The target is the flagellar assembly protein FliW from Microbacterium.

Target sequence: MTLPTASAPREERTESVSVRFVVPMPGLAPYTEFTLVSIGGAEGLYALRAVDADVRLFLVDAAVAAPGCRPSLPDVVRQDLGAADGEPLQTFVVANPAEDGVHVNLRAPVVMHARTGLATQVILDDQALPLRMRLEGTGGR

Starting nanobody, numbered sequentially along the chain: QVQLQESGGGLVQAGGSLRLSCAASGNISMIYFWGWYRQAPGKEREFVAAILWDSFTRYADSVKGRFTISRDNAKNTVYLQMNSLKPEDTAVYYCASEPFEYWGQGTQVTVSS

All structures here are computer models, and every effect on binding is predicted from them rather than measured.

Where does the nanobody's phenylalanine 100 to valine mutant stand relative to the starting design? Prediction: behind it. In CDR3, Phe100 lies against the target's Glu12, Thr14, Val37 and Ile39. Valine may be too short to span that patch, though the mutant's placement is uncertain.

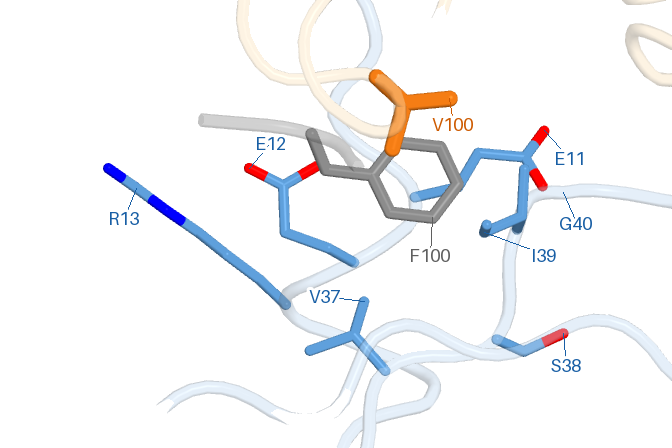
Phenylalanine 100 to valine near the target's Val37 and Ile39, with the old side chain gray, the new orange and target residues blue. These views use one predicted model apiece and draw its polar contacts as dashes; the discussion ignores those that don't recur across predictions.

Is leucine 52 to lysine, with proline 99 to leucine, an improvement or a regression? Prediction: a regression. Leu52 in CDR2 and Pro99 in CDR3 both touch the target's Phe58, and Pro99 also meets its Ile39 and Ala47. With no reliable pose, either a charge on this greasy surface or the loss of proline's rigidity could be responsible.

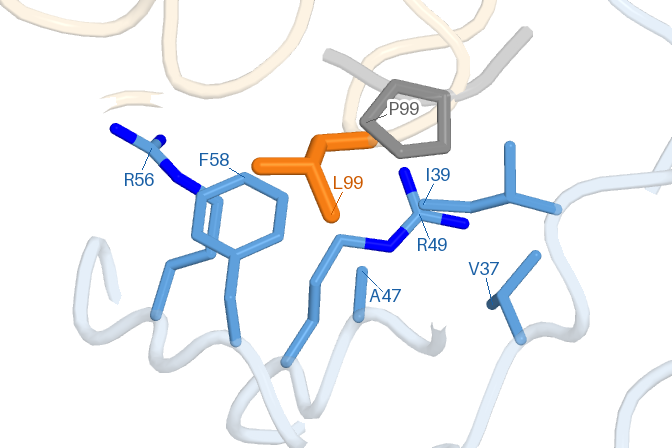
Proline 99 to leucine, overlaid on the earlier pose, near the target's Ile39, Ala47 and Phe58.

Is binding preserved with leucine 52 to methionine alone? Prediction: no, it is reduced. Methionine is hydrophobic but more flexible, and may sit less snugly against the target's Phe58. The model cannot settle its contacts.

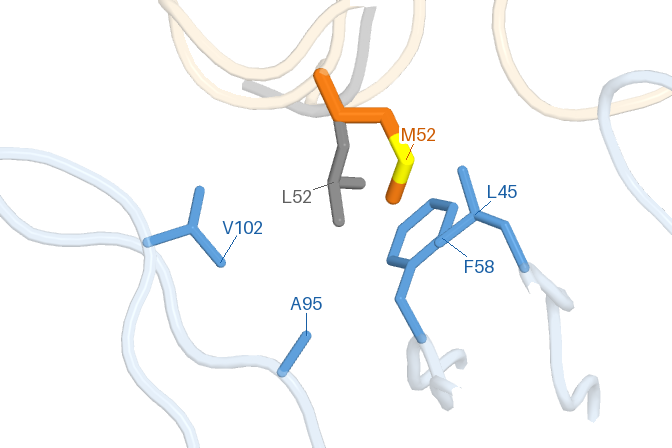
Leucine 52 to methionine near the target's Leu45 and Phe58.

Is tyrosine 32 to methionine, with phenylalanine 56 to threonine, a downgrade? Prediction: yes, a downgrade. Tyr32 in CDR1 rests on the target's Phe58 and Pro97, and Phe56 in CDR2 on its Leu45 and Leu135. Two rings leave these nonpolar patches together, and the pose is doubtful, so neither can be singled out.

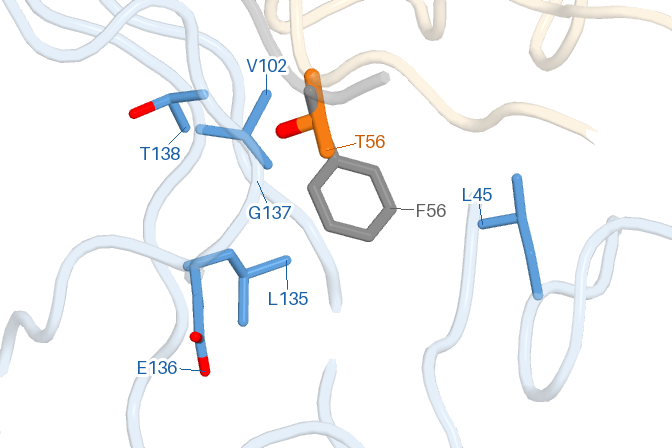
Phenylalanine 56 to threonine, overlaid on the earlier pose, near the target's Leu45 and Leu135.

Does arginine 58 to aspartate, with phenylalanine 100 to leucine, make a weaker binder? Prediction: yes, a weaker one. Arg58 in CDR2 touches the target's Ala42. Aspartate might be repelled by the target's neighboring Glu43, or the ring at 100 may be missed; no dependable pose tells us which.

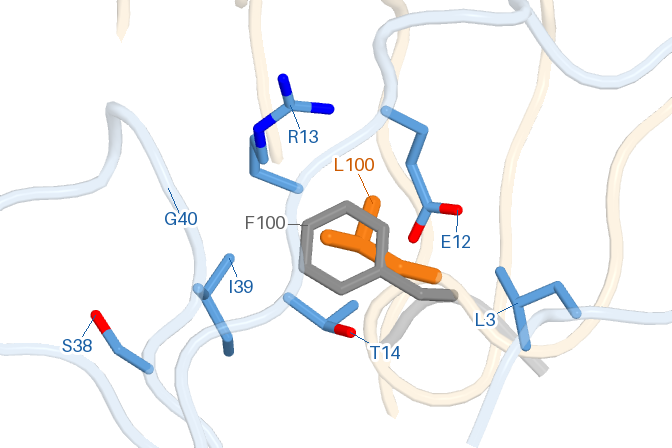
Phenylalanine 100 to leucine, overlaid on the earlier pose, near the target's Thr14 and Ile39.

Where does phenylalanine 100 to tyrosine stand? Prediction: about level with the starting design, which we keep. Tyrosine retains the target's Thr14 and Val37 and hydrogen-bonds to its Gly40 backbone, but leaves Glu12 and Ile39. Elsewhere, the nanobody's Glu44 gains a salt bridge to the target's Arg13. Gains and losses appear to cancel.

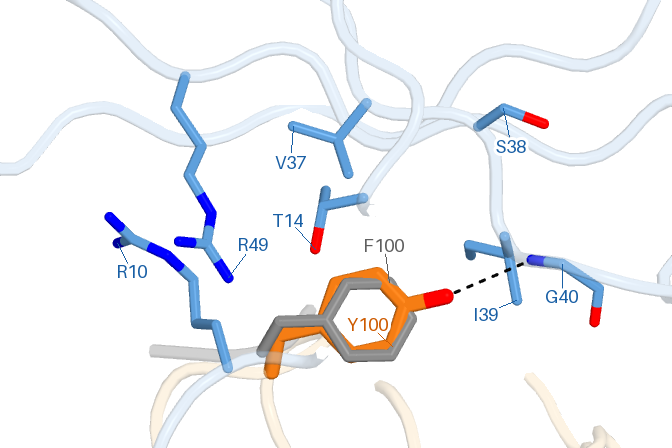
Phenylalanine 100 to tyrosine near the target's Thr14, Val37 and Gly40.

Is leucine 52 to isoleucine an improvement or a regression? Prediction: neither; it performs about on par and is not adopted. A branched hydrophobe of equal size could plausibly cover the target's Phe58 too, although the modelled placement is unreliable.

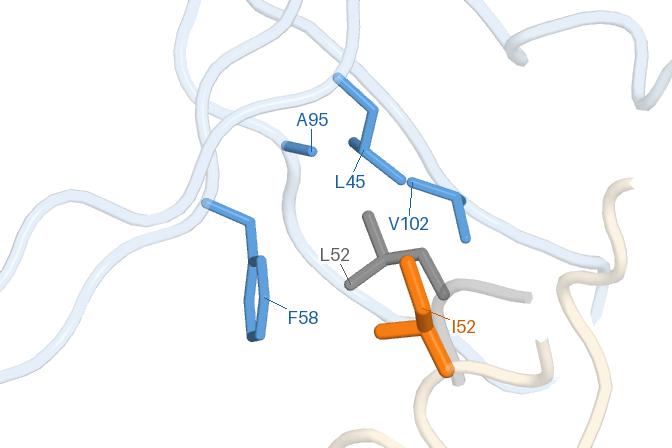
Leucine 52 to isoleucine near the target's Leu45 and Phe58.

Is binding preserved with arginine 58 to tyrosine? Prediction: preserved and improved. Where arginine touched the target's Ala42, tyrosine lies against its Glu43 and Leu45, and a ring may suit that leucine better. The nanobody also shifts: its Trp53 gains the target's Phe58 and Ala95, while its Phe47 leaves Gly41 and Ala42. This becomes the best design so far.

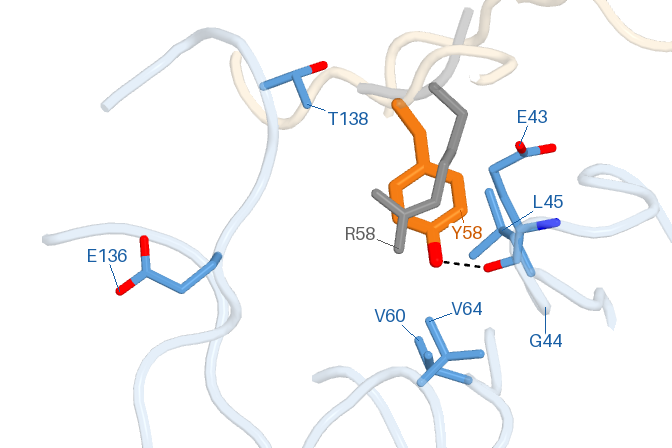
Arginine 58 to tyrosine near the target's Glu43 and Leu45.

Is threonine 57 to isoleucine a downgrade from that design? Prediction: yes. Thr57 in CDR2 forms a backbone-to-backbone hydrogen bond with the target's Thr138. Isoleucine could make the same bond, and its pose is unresolved, so the contacts do not explain the loss.

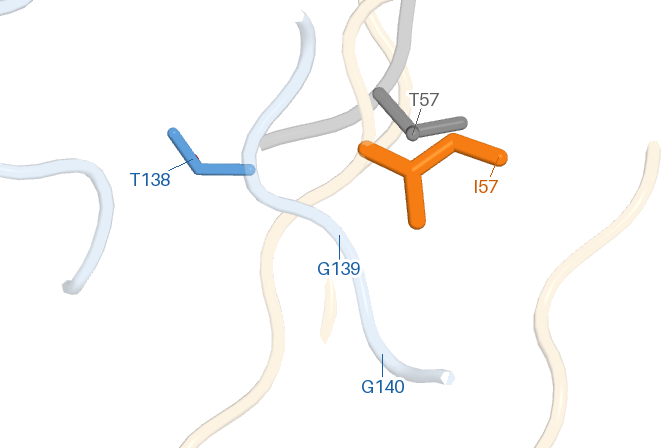
Threonine 57 to isoleucine near the target's Thr138 and Gly139.

Does tyrosine 32 to phenylalanine, with leucine 52 to alanine, make a weaker binder? Prediction: yes, far weaker. Tyr32 now leans on the target's Arg56, and Leu52 on its Leu45 and Phe58. Alanine could leave a hydrophobic gap, but the lost hydroxyl may also matter, and the mutant has no trustworthy pose.

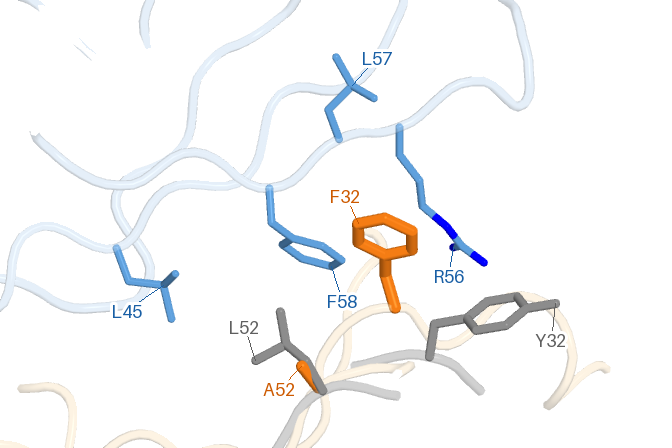
Tyrosine 32 to phenylalanine and leucine 52 to alanine, overlaid on the earlier pose, near the target's Leu45, Arg56 and Phe58.

Where does phenylalanine 56 to isoleucine, with proline 99 to threonine, stand? Prediction: far behind the best design so far. Phe56 covers the target's Val102, Leu135 and Gly137, while Pro99 meets its Ala47. Both replacements branch close to the backbone and might disturb their loops, but an uncertain pose leaves the cause open.

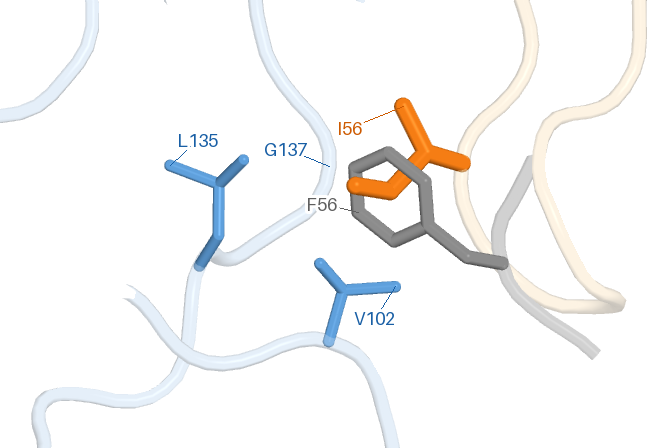
Phenylalanine 56 to isoleucine near the target's Val102, Leu135 and Gly137.

Is phenylalanine 100 to tryptophan an improvement or a regression? Prediction: a regression. Phe100 sits on the target's Val37 and Ile39, where a double ring may be too bulky. The model does not place this mutant with confidence.

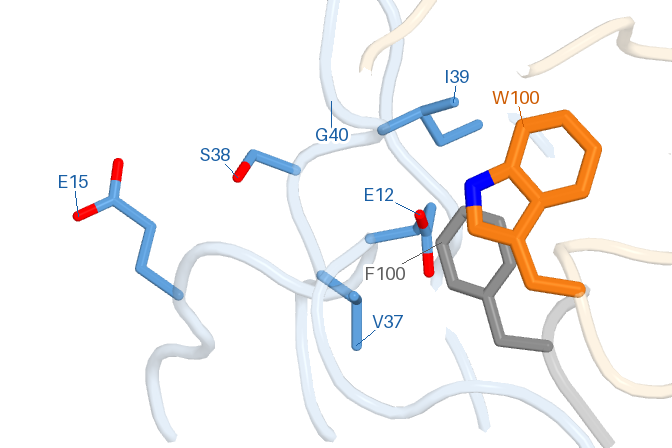
Phenylalanine 100 to tryptophan near the target's Val37 and Ile39.

Is binding preserved with tyrosine 59 to arginine? Prediction: no, it is reduced. Tyr59 in CDR2 only grazes the target's Glu43, Thr138 and Gly139, and arginine's position is unclear, so the contacts offer little explanation.

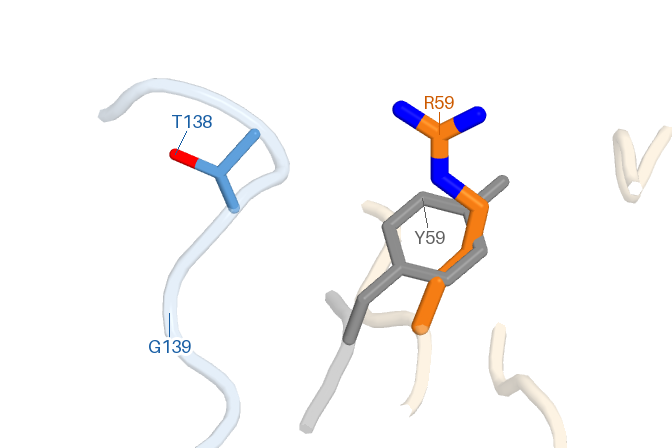
Tyrosine 59 to arginine near the target's Thr138 and Gly139.

Is phenylalanine 56 to leucine a downgrade? Prediction: no, a large upgrade. Leucine keeps the target's Val102 and Leu135 and trades Gly137 for Glu136. As the pose shifts, the nanobody's Phe47 regains the target's Gly41, its Tyr58 moves from Glu43 to Ala42, and its Asp61 escapes the like-charged Glu43. A smaller hydrophobe may let the interface settle better. This is now the best design so far.

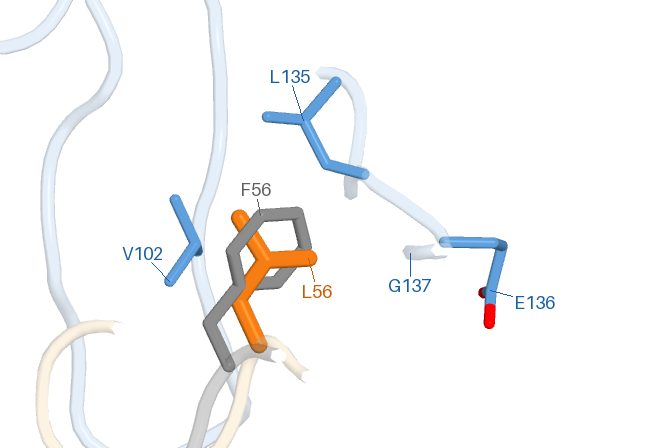
Phenylalanine 56 to leucine near the target's Val102, Leu135 and Glu136.

Does phenylalanine 100 to asparagine make a weaker binder? Prediction: yes. Phe100 by now only brushes the target from Val37 to Gly40, but asparagine finds no lasting contact, and the nanobody's Tyr58 loses the target's Gly137. Even light cover from a ring seems useful.

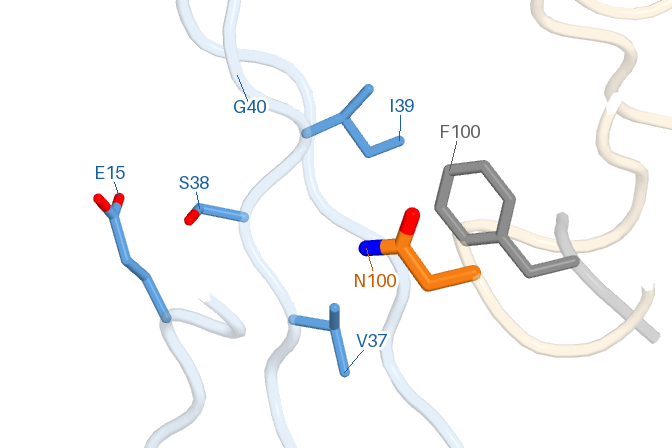
Phenylalanine 100 to asparagine near the target's Val37, Ile39 and Gly40.

Where does tryptophan 53 to phenylalanine, with serine 55 to threonine, stand? Prediction: ahead of the best design so far, so both CDR2 substitutions stay. Phe53 keeps tryptophan's contacts with the target's Phe58, Ala95, Pro97 and Val102, and Thr55, like serine, just skims its Gly101 and Val102. The nanobody's Glu101 regains a salt bridge to the target's Arg49, which may help, but neither substitution can be credited alone.

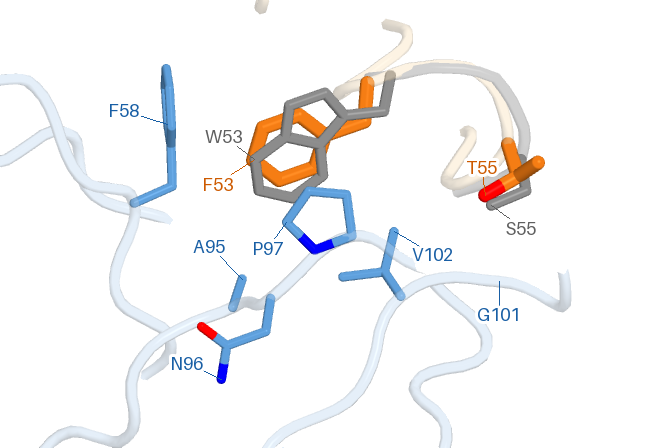
Tryptophan 53 to phenylalanine and serine 55 to threonine near the target's Phe58, Pro97 and Val102.

This mutant is the best overall, predicted to bind far better than the start. It carries Phe53, Thr55, Leu56 and Tyr58.

Final sequence: QVQLQESGGGLVQAGGSLRLSCAASGNISMIYFWGWYRQAPGKEREFVAAILFDTLTYYADSVKGRFTISRDNAKNTVYLQMNSLKPEDTAVYYCASEPFEYWGQGTQVTVSS

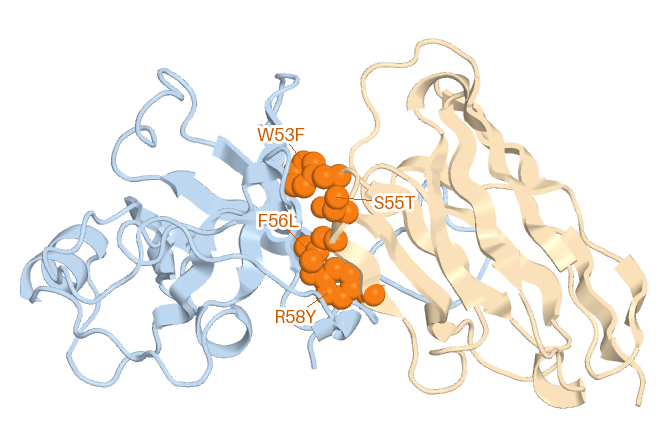
The final complex, with the target pale blue, the nanobody pale orange and the substituted side chains as orange spheres.

What does FliW want from a binder? The predictions favor hydrophobic cover of its Ile39, Leu45, Phe58 and Val102, supplied by the nanobody's Tyr32, Phe33, Leu52, Phe53, Leu56, Tyr58 and Pro99. Around this, the nanobody's Glu98 and Glu101 pair with the target's Arg56 and Arg49, and the backbones of its Thr57 and Tyr59 bond to the target's Thr138.

On the nanobody, they favor leucine or isoleucine at 52, leucine at 56, tyrosine at 58 and a single aromatic ring at 100. They argue against methionine at 52, isoleucine at 57, arginine at 59, and valine, asparagine or tryptophan at 100. Replacing Tyr32 or Pro99 also looks risky, though each was changed only alongside another substitution.